The target is the PTS system mannose-specific EIIAB component from Lacticaseibacillus paracasei.

Target sequence: MIKYMFVTHGELAKGMMDAVRLIMGEDQEIYIDSISHKTSIHNFGKKVANTIVELDEGDGVIVLTDLALASPYNQASLAYKRIGNTVKYKVIAGTNLPMMLEAVSQRLQGNNDIEDVTQRILMQGRDGVKEFFEELNKYTETNPRNGFVEGNENIT

Starting minibinder: MDKEEVRKLLEGLEEALEMLRRGDPSYELKTEDSIGGLQVLIIIAQADDFLEEMFSKFDELGEAMEGASPEEFEEKLKEAIEAAEEILEN

Computed backbone of the complex, before any changes:
């Protein structure tokens, strides 16, 4: 089984897991952790590396983080210096709710291919980022003259 | 080497210096985010001898700042800013 770890600034991880349980079921669990301005980043980096090793069941670990090039992502990325080749793992930044839902979905389907699961998570994260009027304008460009949308200031 | 991302992290270090000077307790986290980010960018860039030296310098500066007084922290933070500026110049 692929194991997941979700690491963020502040209370984001707790809030995201609340939404995941609401959508996917109350029994869904992902290991979460957080940093604050009181966190020793050195000790946090050690904790992240140790947690990746402890979570692994032989199919690897996917570390989900909130912000690229910030401490959760940086410490998970740099963890390979402590772990070496003992555990296969992936580090994803910019995690959104579509990504979390895909991670849970792939676990429920029993997908243990960490390369495939990682790419599916990234794809769902990108595909879930939309702006309604941009989507509507794409439709208008391919189907000119829709009276319901013409003249709306949000449509360019 | 992604110079635009290096510039953003340098700005992060400069913001951390301003935070430290005004007594904002977030200056330590802001510094560590920026230093760690610079080290990740160095790894991604398939570092040469210069960038390997900079990686080690950031490692030493980060360790020296852990638990340092505000005065010592500021000294090391200025050294980190100078190192990031050297990366942009090369």
């Amino acid at each position: 089984m692929i194991k997941y770890m979700f690491v963020t600034h502040g209370e984001l991880a707790k809030g995201m897991m609340d939404a995941v349980r609401l959508i996917m079921g109350e029994d869904q669990e992902i290991y979460i952790d957080s940093i604050s301005h009181k966190t020793s980043i050195h000790n946090f980096g050690k904790k992240v590396a140790n947690t990746i090793v402890e979570l692994d069941e032989g199919d690897g670990v996917i570390v989900l983080t909130d912000l690229a090039l910030a401490s959760p992502y940086n410490q998970a990325s740099l963890a390979y210096k402590r772990i070496g080749n003992t555990v296969k793992y992936k580090v994803i930044a910019g995690t959104n709710l579509p990504m979390m839902l895909e991670a849970v979905s792939q676990r429920l389907q029993g997908n243990n291919d960490i390369e495939d699961v990682t790419q599916r998570i990234l794809m769902q994260g990108r595909d879930g980022v939309k702006e309604f009027f941009e989507e509507l304008n794409k439709y208008t460009e391919t189907n000119p003259r829709n009276g319901f949308v013409e003249g709306n200031e949000n449509i360019t | 080497m992604d110079k635009e991302e290096v510039r953003k992290l340098l700005e992060g270090l400069e913001e951390a210096l301003e935070m430290l000077r005004r007594g904002d307790p977030s200056y330590e986290l802001k510094t560590e985010d920026s230093i760690g980010g610079l080290q990740v960018l160095i790894i991604i860039a398939q570092a040469d001898d210069f960038l390997e030296e900079m990686f080690s310098k950031f490692d030493e500066l980060g360790e020296a700042m852990e638990g340092a007084s505000p005065e010592e922290f500021e000294e090391k933070l200025k050294e980190a800013i100078e190192a990031a500026e050297e990366i942009l110049e090369n």

All structures and changes in binding described here are computed predictions, not laboratory measurements.

## Design 1

What happens when the starting binder, our first template, receives E5R in helix 1 and V40I and L41T in helix 2?

The combination is predicted to be deleterious. Binder R5 still rests against target L69, but T41 loses its hold on that loop leucine. I40 keeps target N74 and L78 while trading L69 for S77. Thinner hydrophobic cover over L69 may explain the cost.

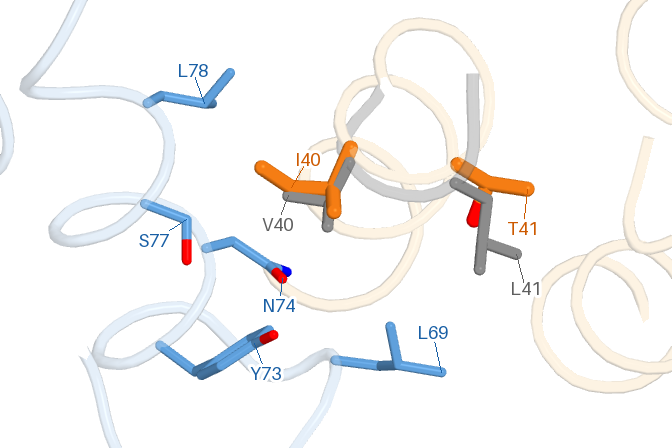
V40I and L41T near target L69, N74, S77 and L78, with old side chains gray, new ones orange and target residues blue. The close-ups each come from a single predicted structure, whose polar contacts are dashed; only those that persist from model to model count as bonds in the text.

## Design 2

How does the template respond to P25A in a loop and F55M in helix 3?

The predicted effect is deleterious. Binder P25 lies against target H37, and F55 against target L78 and K81, but neither replacement keeps a steady contact. Hydrogen bonds from the binder's D33 backbone to target S71 and from E66 to target S40 also disappear. The rigid rings may help seat the binder.

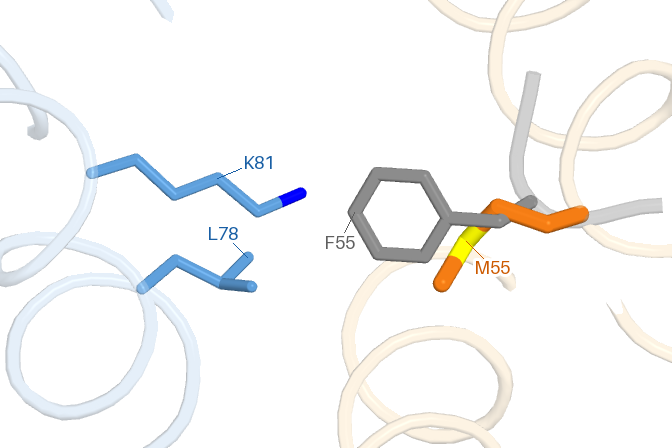
F55M beside target L78 and K81.

## Design 3

What follows from L9A in helix 1 with F55I and E66Y in helix 3?

These edits are predicted to be strongly deleterious, and the binder can no longer be placed reliably. In the template, L9 only grazes target L69, F55 meets target L78 and K81, and E66 hydrogen-bonds to target S40. The helix 3 edits thus seem likelier causes, though none is tested alone.

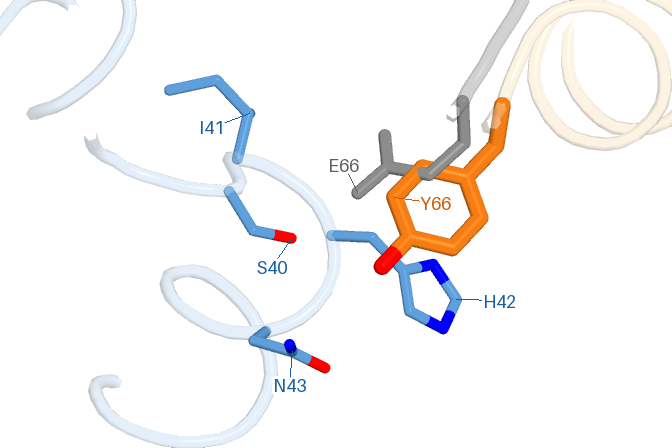
E66Y with target S40, I41, H42 and N43.

## Design 4

Suppose the binder takes L9N and V40K. How does it fare?

The prediction is strongly deleterious, with no dependable bound arrangement. Binder L9 is peripheral, whereas V40 nestles among target L69, N74 and L78. A long, charged lysine would plausibly be hard to accommodate between those leucines.

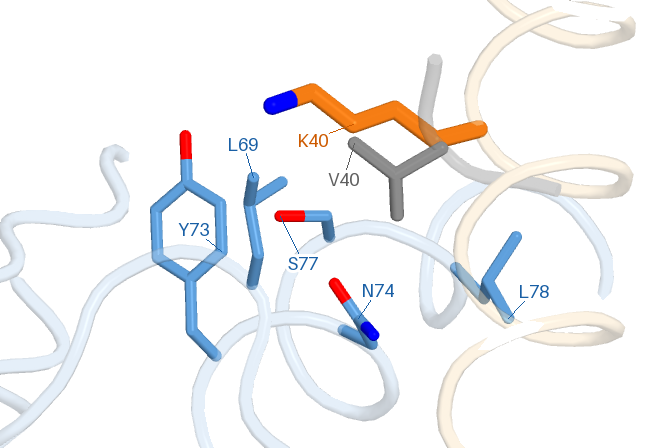
V40K among target L69, Y73, N74, S77 and L78.

## Design 5

What do E32Y and G37Y in helix 2, together with F55Y in helix 3, do to the design?

They are predicted to be beneficial, and this design becomes the template. Where binder G37 only brushes target L69 and N74, Y37 lies against both and against target Y73. Y32 preserves the contact with target I41, and Y55 those with target L78 and K81.

Nearby, binder I43 now meets L78 and K81, and binder E52 forms a salt bridge with K81. Binder V40 lets go of L69, and D33 loses part of its contact with target S71. Filling the space beside a glycine with an aromatic ring is an appealing explanation, but the credit belongs to the set.

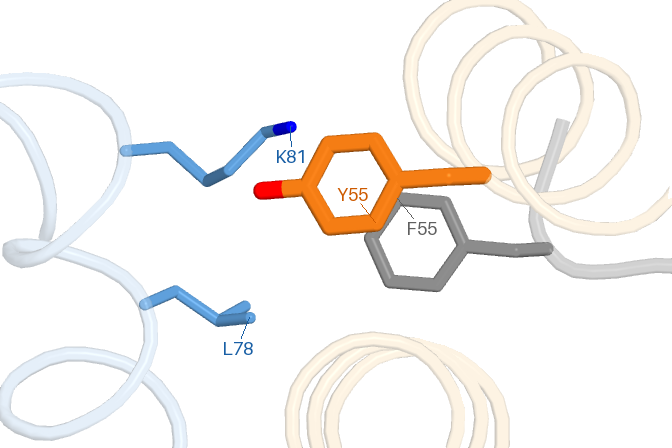
F55Y beside target L78 and K81.

## Design 6

How do D33S in helix 2 and E63M and E66D in helix 3 affect the new template?

Together they are predicted to be deleterious. Binder S33 keeps target A70 and a backbone hydrogen bond to target N74, but lacks aspartate's hydrogen bonds to target S71. M63 touches target H42 without hydrogen-bonding to it. D66 holds target S40 yet no longer bonds to the backbone of target I41 and H42. Each edit sheds polar contacts, so any could contribute.

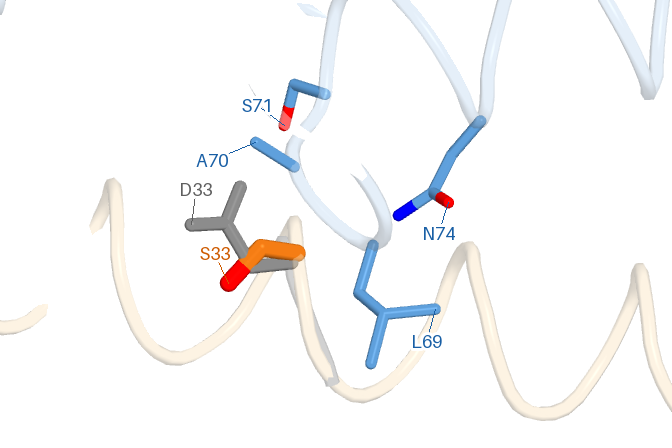
D33S with target L69, A70, S71 and N74.

## Design 7

What is the effect of L29H and Y37R, both in helix 2?

It is predicted to be strongly deleterious. Binder L29 only skims target I35, H37 and I41, while H29 gains a hydrogen bond to the backbone of target S36. However, R37 retains target L69 without Y73 or N74, and the binder's D33 backbone also releases N74. Binder I43 newly reaches target Y80, but the gains apparently cannot offset the looser fit around N74.

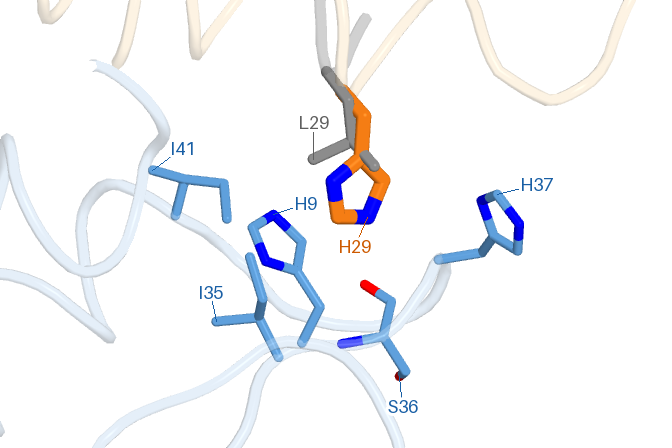
L29H near target H9, I35, S36, H37 and I41.

## Design 8

What if D33S is paired with E66T?

This pair is predicted to be strongly deleterious, leaving the binder's placement uncertain. In the template, D33 hydrogen-bonds to target S71, and E66 to target S40 and the backbone of I41 and H42. Carboxylates are good acceptors for hydroxyl and backbone NH groups, and short, neutral replacements may weaken both anchors at once.

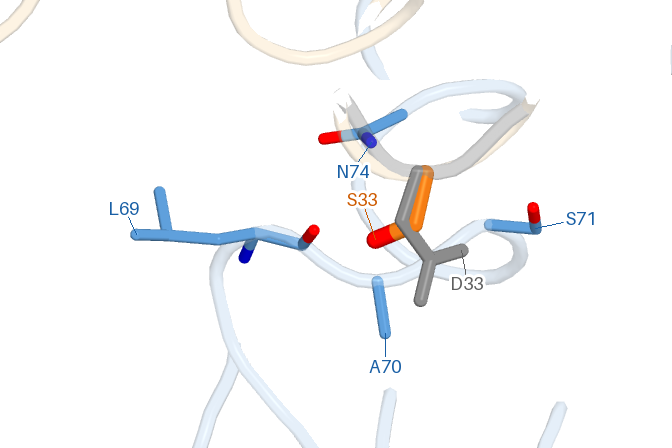
D33S, overlaid on the template's pose, with target L69, A70, S71 and N74.

## Design 9

How does the binder fare with D33G in helix 2 and E52D in helix 3?

The edits are predicted to be deleterious. Binder G33 keeps the backbone hydrogen bond to target N74, which needs no side chain, but loses target A70 and S71. D52 drops the salt bridge to target K81, probably for lack of reach. Binder E63 also loses its hydrogen bond to target H42, although E66 gains contact with target I41.

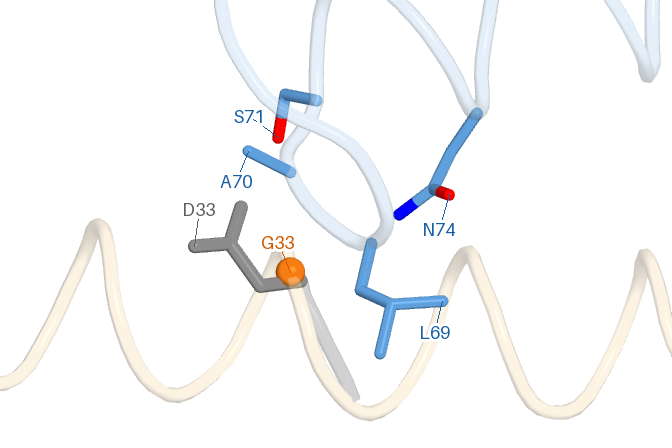
D33G with target L69, A70, S71 and N74.

## Design 10

What comes of combining E66D with K76V in helix 4?

The result is predicted to be beneficial, and both edits enter the template. The contacts do not explain why. Binder D66 keeps the hydrogen bond to target S40 but loses those to the backbone of target I41 and H42, and binder E63 stops hydrogen-bonding to H42. Neither K76 nor V76 steadily touches the target. E66D also appears in design 6, so its company evidently matters.

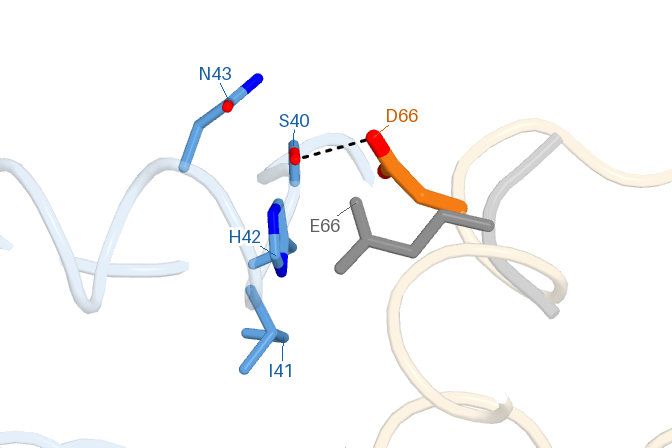
E66D with target S40, I41, H42 and N43.

## Design 11

What do E28K in helix 2 and G67S in helix 3 bring?

They are predicted to be beneficial and are carried forward in the template. Binder position 28 only grazes target H37 with either charge, and position 67 has no lasting contact before or after. Neighboring D66, however, exchanges its hydrogen bond to target S40 for close packing there and bonds to the backbone of target I41 and H42. The benefit may be indirect, through better seating of this aspartate.

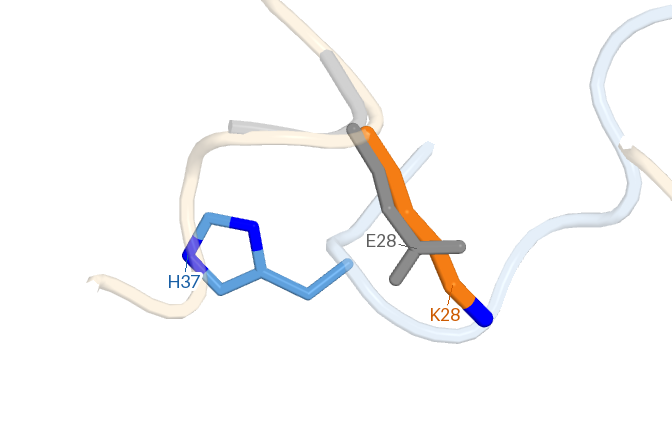
E28K beside target H37.

## Design 12

How does the template take R22S in helix 1 with V40I?

The change is predicted to be neutral, so the template stays. Binder position 22 has no steady target contact in either form. I40 adds target S77 to valine's N74 and L78, and the binder's D59 backbone bonds to target H42, while binder I43 loses L78. Isoleucine seems tolerable here, hinting that the cost in design 1 comes from its other edits or its different template.

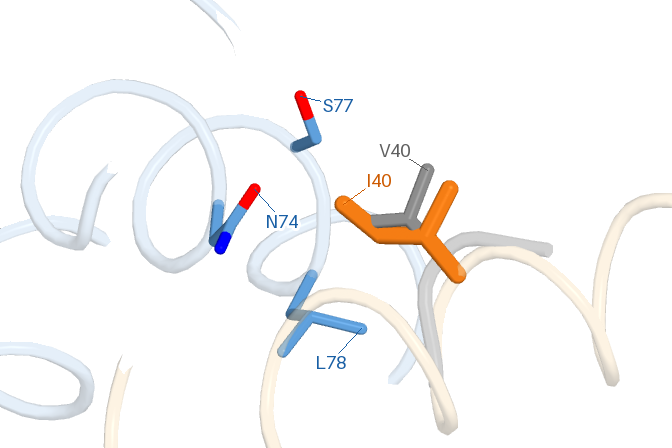
V40I near target N74, S77 and L78.

## Design 13

What happens with amide side chains introduced by Y37Q, I43N and Y55Q?

The predicted outcome is strongly deleterious, and no trustworthy complex emerges. In the template, Y37 covers target L69 and N74, I43 meets target L78, Y80 and K81, and Y55 adjoins L78 and K81. Polar amides probably cannot replace this broad packing against leucines and the carbon stem of a lysine.

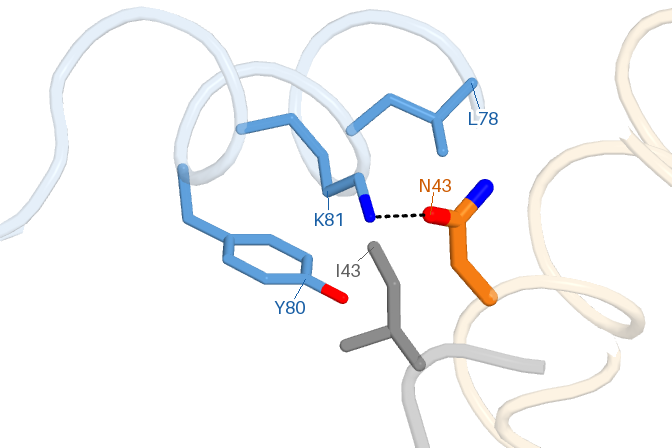
I43N with target L78, Y80 and K81.

## Design 14

Y37G and D66E restore starting residues, and A64K adds a charge to helix 3. What is their joint effect?

It is predicted to be strongly deleterious. Binder G37 scarcely reaches target L69 and N74, where tyrosine fits closely. E66 still bonds to the backbone of target I41 and H42, with target S40 replacing N43 as a hydrogen-bond partner. Position 64 remains without steady contact.

Binder E5 gains target L69 and binder L29 gains target H9 and I35, but Q39 and I43 leave target L78 and the salt bridge from E52 to target K81 breaks. This suggests that the binder shifts, perhaps for want of the ring at 37.

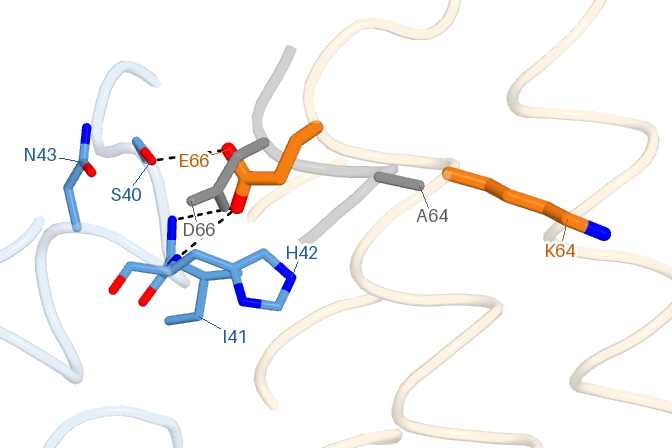
D66E and A64K near target S40, I41, H42 and N43.

## Design 15

How do the adjacent helix 2 edits Q39L and V40M play out?

They are predicted to be strongly deleterious, with no reliable docking to inspect. Binder Q39 and V40 both touch target L78 in the template, and V40 also meets target N74. Hydrophobic character alone seems insufficient: methionine may be too long for a site that accepts valine or isoleucine, or leucine may fit poorly at 39.

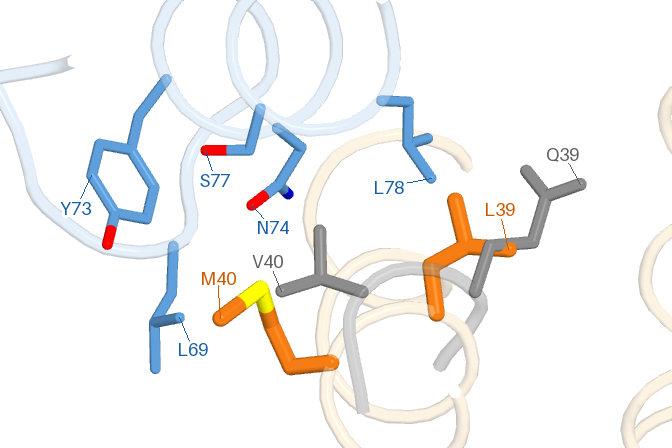
V40M and Q39L among target L69, Y73, N74, S77 and L78.

## Design 16

What results from D33L and I43E in helix 2 with Y55H in helix 3?

The trio is predicted to be strongly deleterious, and the bound position is unresolved. Leucine cannot reproduce the side-chain hydrogen bonding of binder D33 to target S71. Glutamate and histidine make the binder more polar where I43 and Y55 cover target L78 and K81. Either disruption could account for the result.

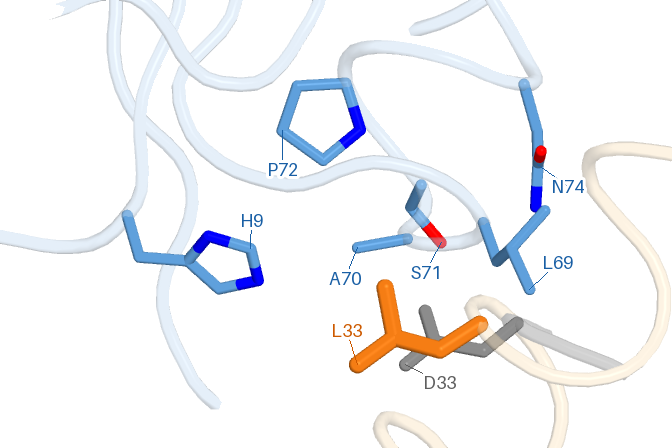
D33L, overlaid on the template's pose, near target L69, A70, S71, P72 and N74.

## Design 17

What does the template make of D33E with D66M?

A strongly deleterious effect is predicted, without a convincing bound structure. Binder D66 hydrogen-bonds to the backbone of target I41, H42 and N43, a role that methionine is poorly equipped for. E33 preserves aspartate's charge but may overshoot target S71. Their separate effects remain unknown.

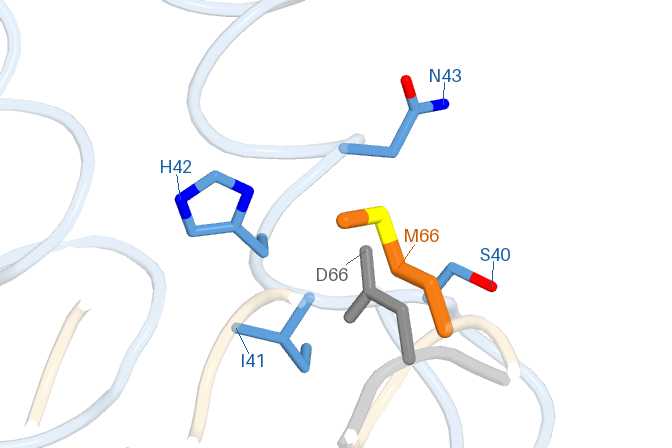
D66M, overlaid on the template's pose, with target S40, I41, H42 and N43.

## What the predictions favor

Design 11 is the best overall, carrying E28K, E32Y, G37Y, F55Y, E66D, G67S and K76V. Together these edits are predicted to be strongly beneficial relative to the start, and the interface is modelled with confidence.

Final sequence: MDKEEVRKLLEGLEEALEMLRRGDPSYKLKTYDSIGYLQVLIIIAQADDFLEEMYSKFDELGEAMDSASPEEFEEVLKEAIEAAEEILEN

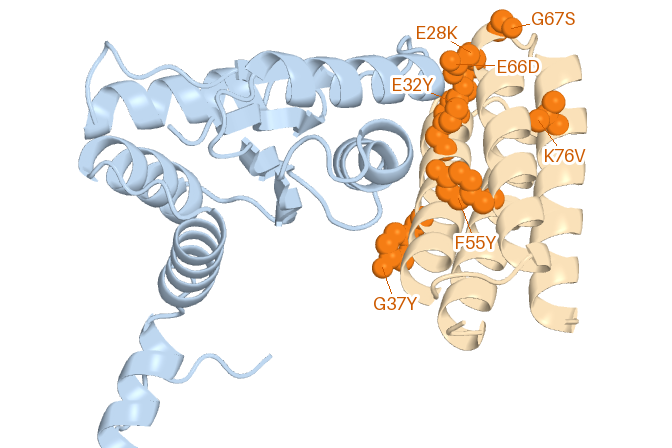
The final complex, with the target pale blue, the binder pale orange and side chains that differ from the start as orange spheres.

The predictions favor a binder whose helices 2 and 3 cover target L69 and the helical surface from N74 to K81. That means an aromatic ring such as tyrosine at binder position 37, valine or isoleucine at 40, a hydrophobic residue such as isoleucine at 43, and tyrosine or phenylalanine at 55. Around them, binder Q39 meets target L78, E52 reaches target K81, and L29 and Y32 lie against target I41.

They also favor acidic anchors. Aspartate at binder position 33 hydrogen-bonds to the target loop at S71. A carboxylate at 66 suits the start of the target helix at I41 to N43, where backbone NH groups are typically available. Glutamate can bond there too, but the best design uses aspartate, with binder E63 alongside target H42.

Because the edits come in groups, preferences at single positions remain inferences. With that caution, the predictions argue against replacing binder D33, removing the carboxylate at 66, shortening E52, giving up the rings at 37 and 55, putting long side chains at 40, or making 43 polar.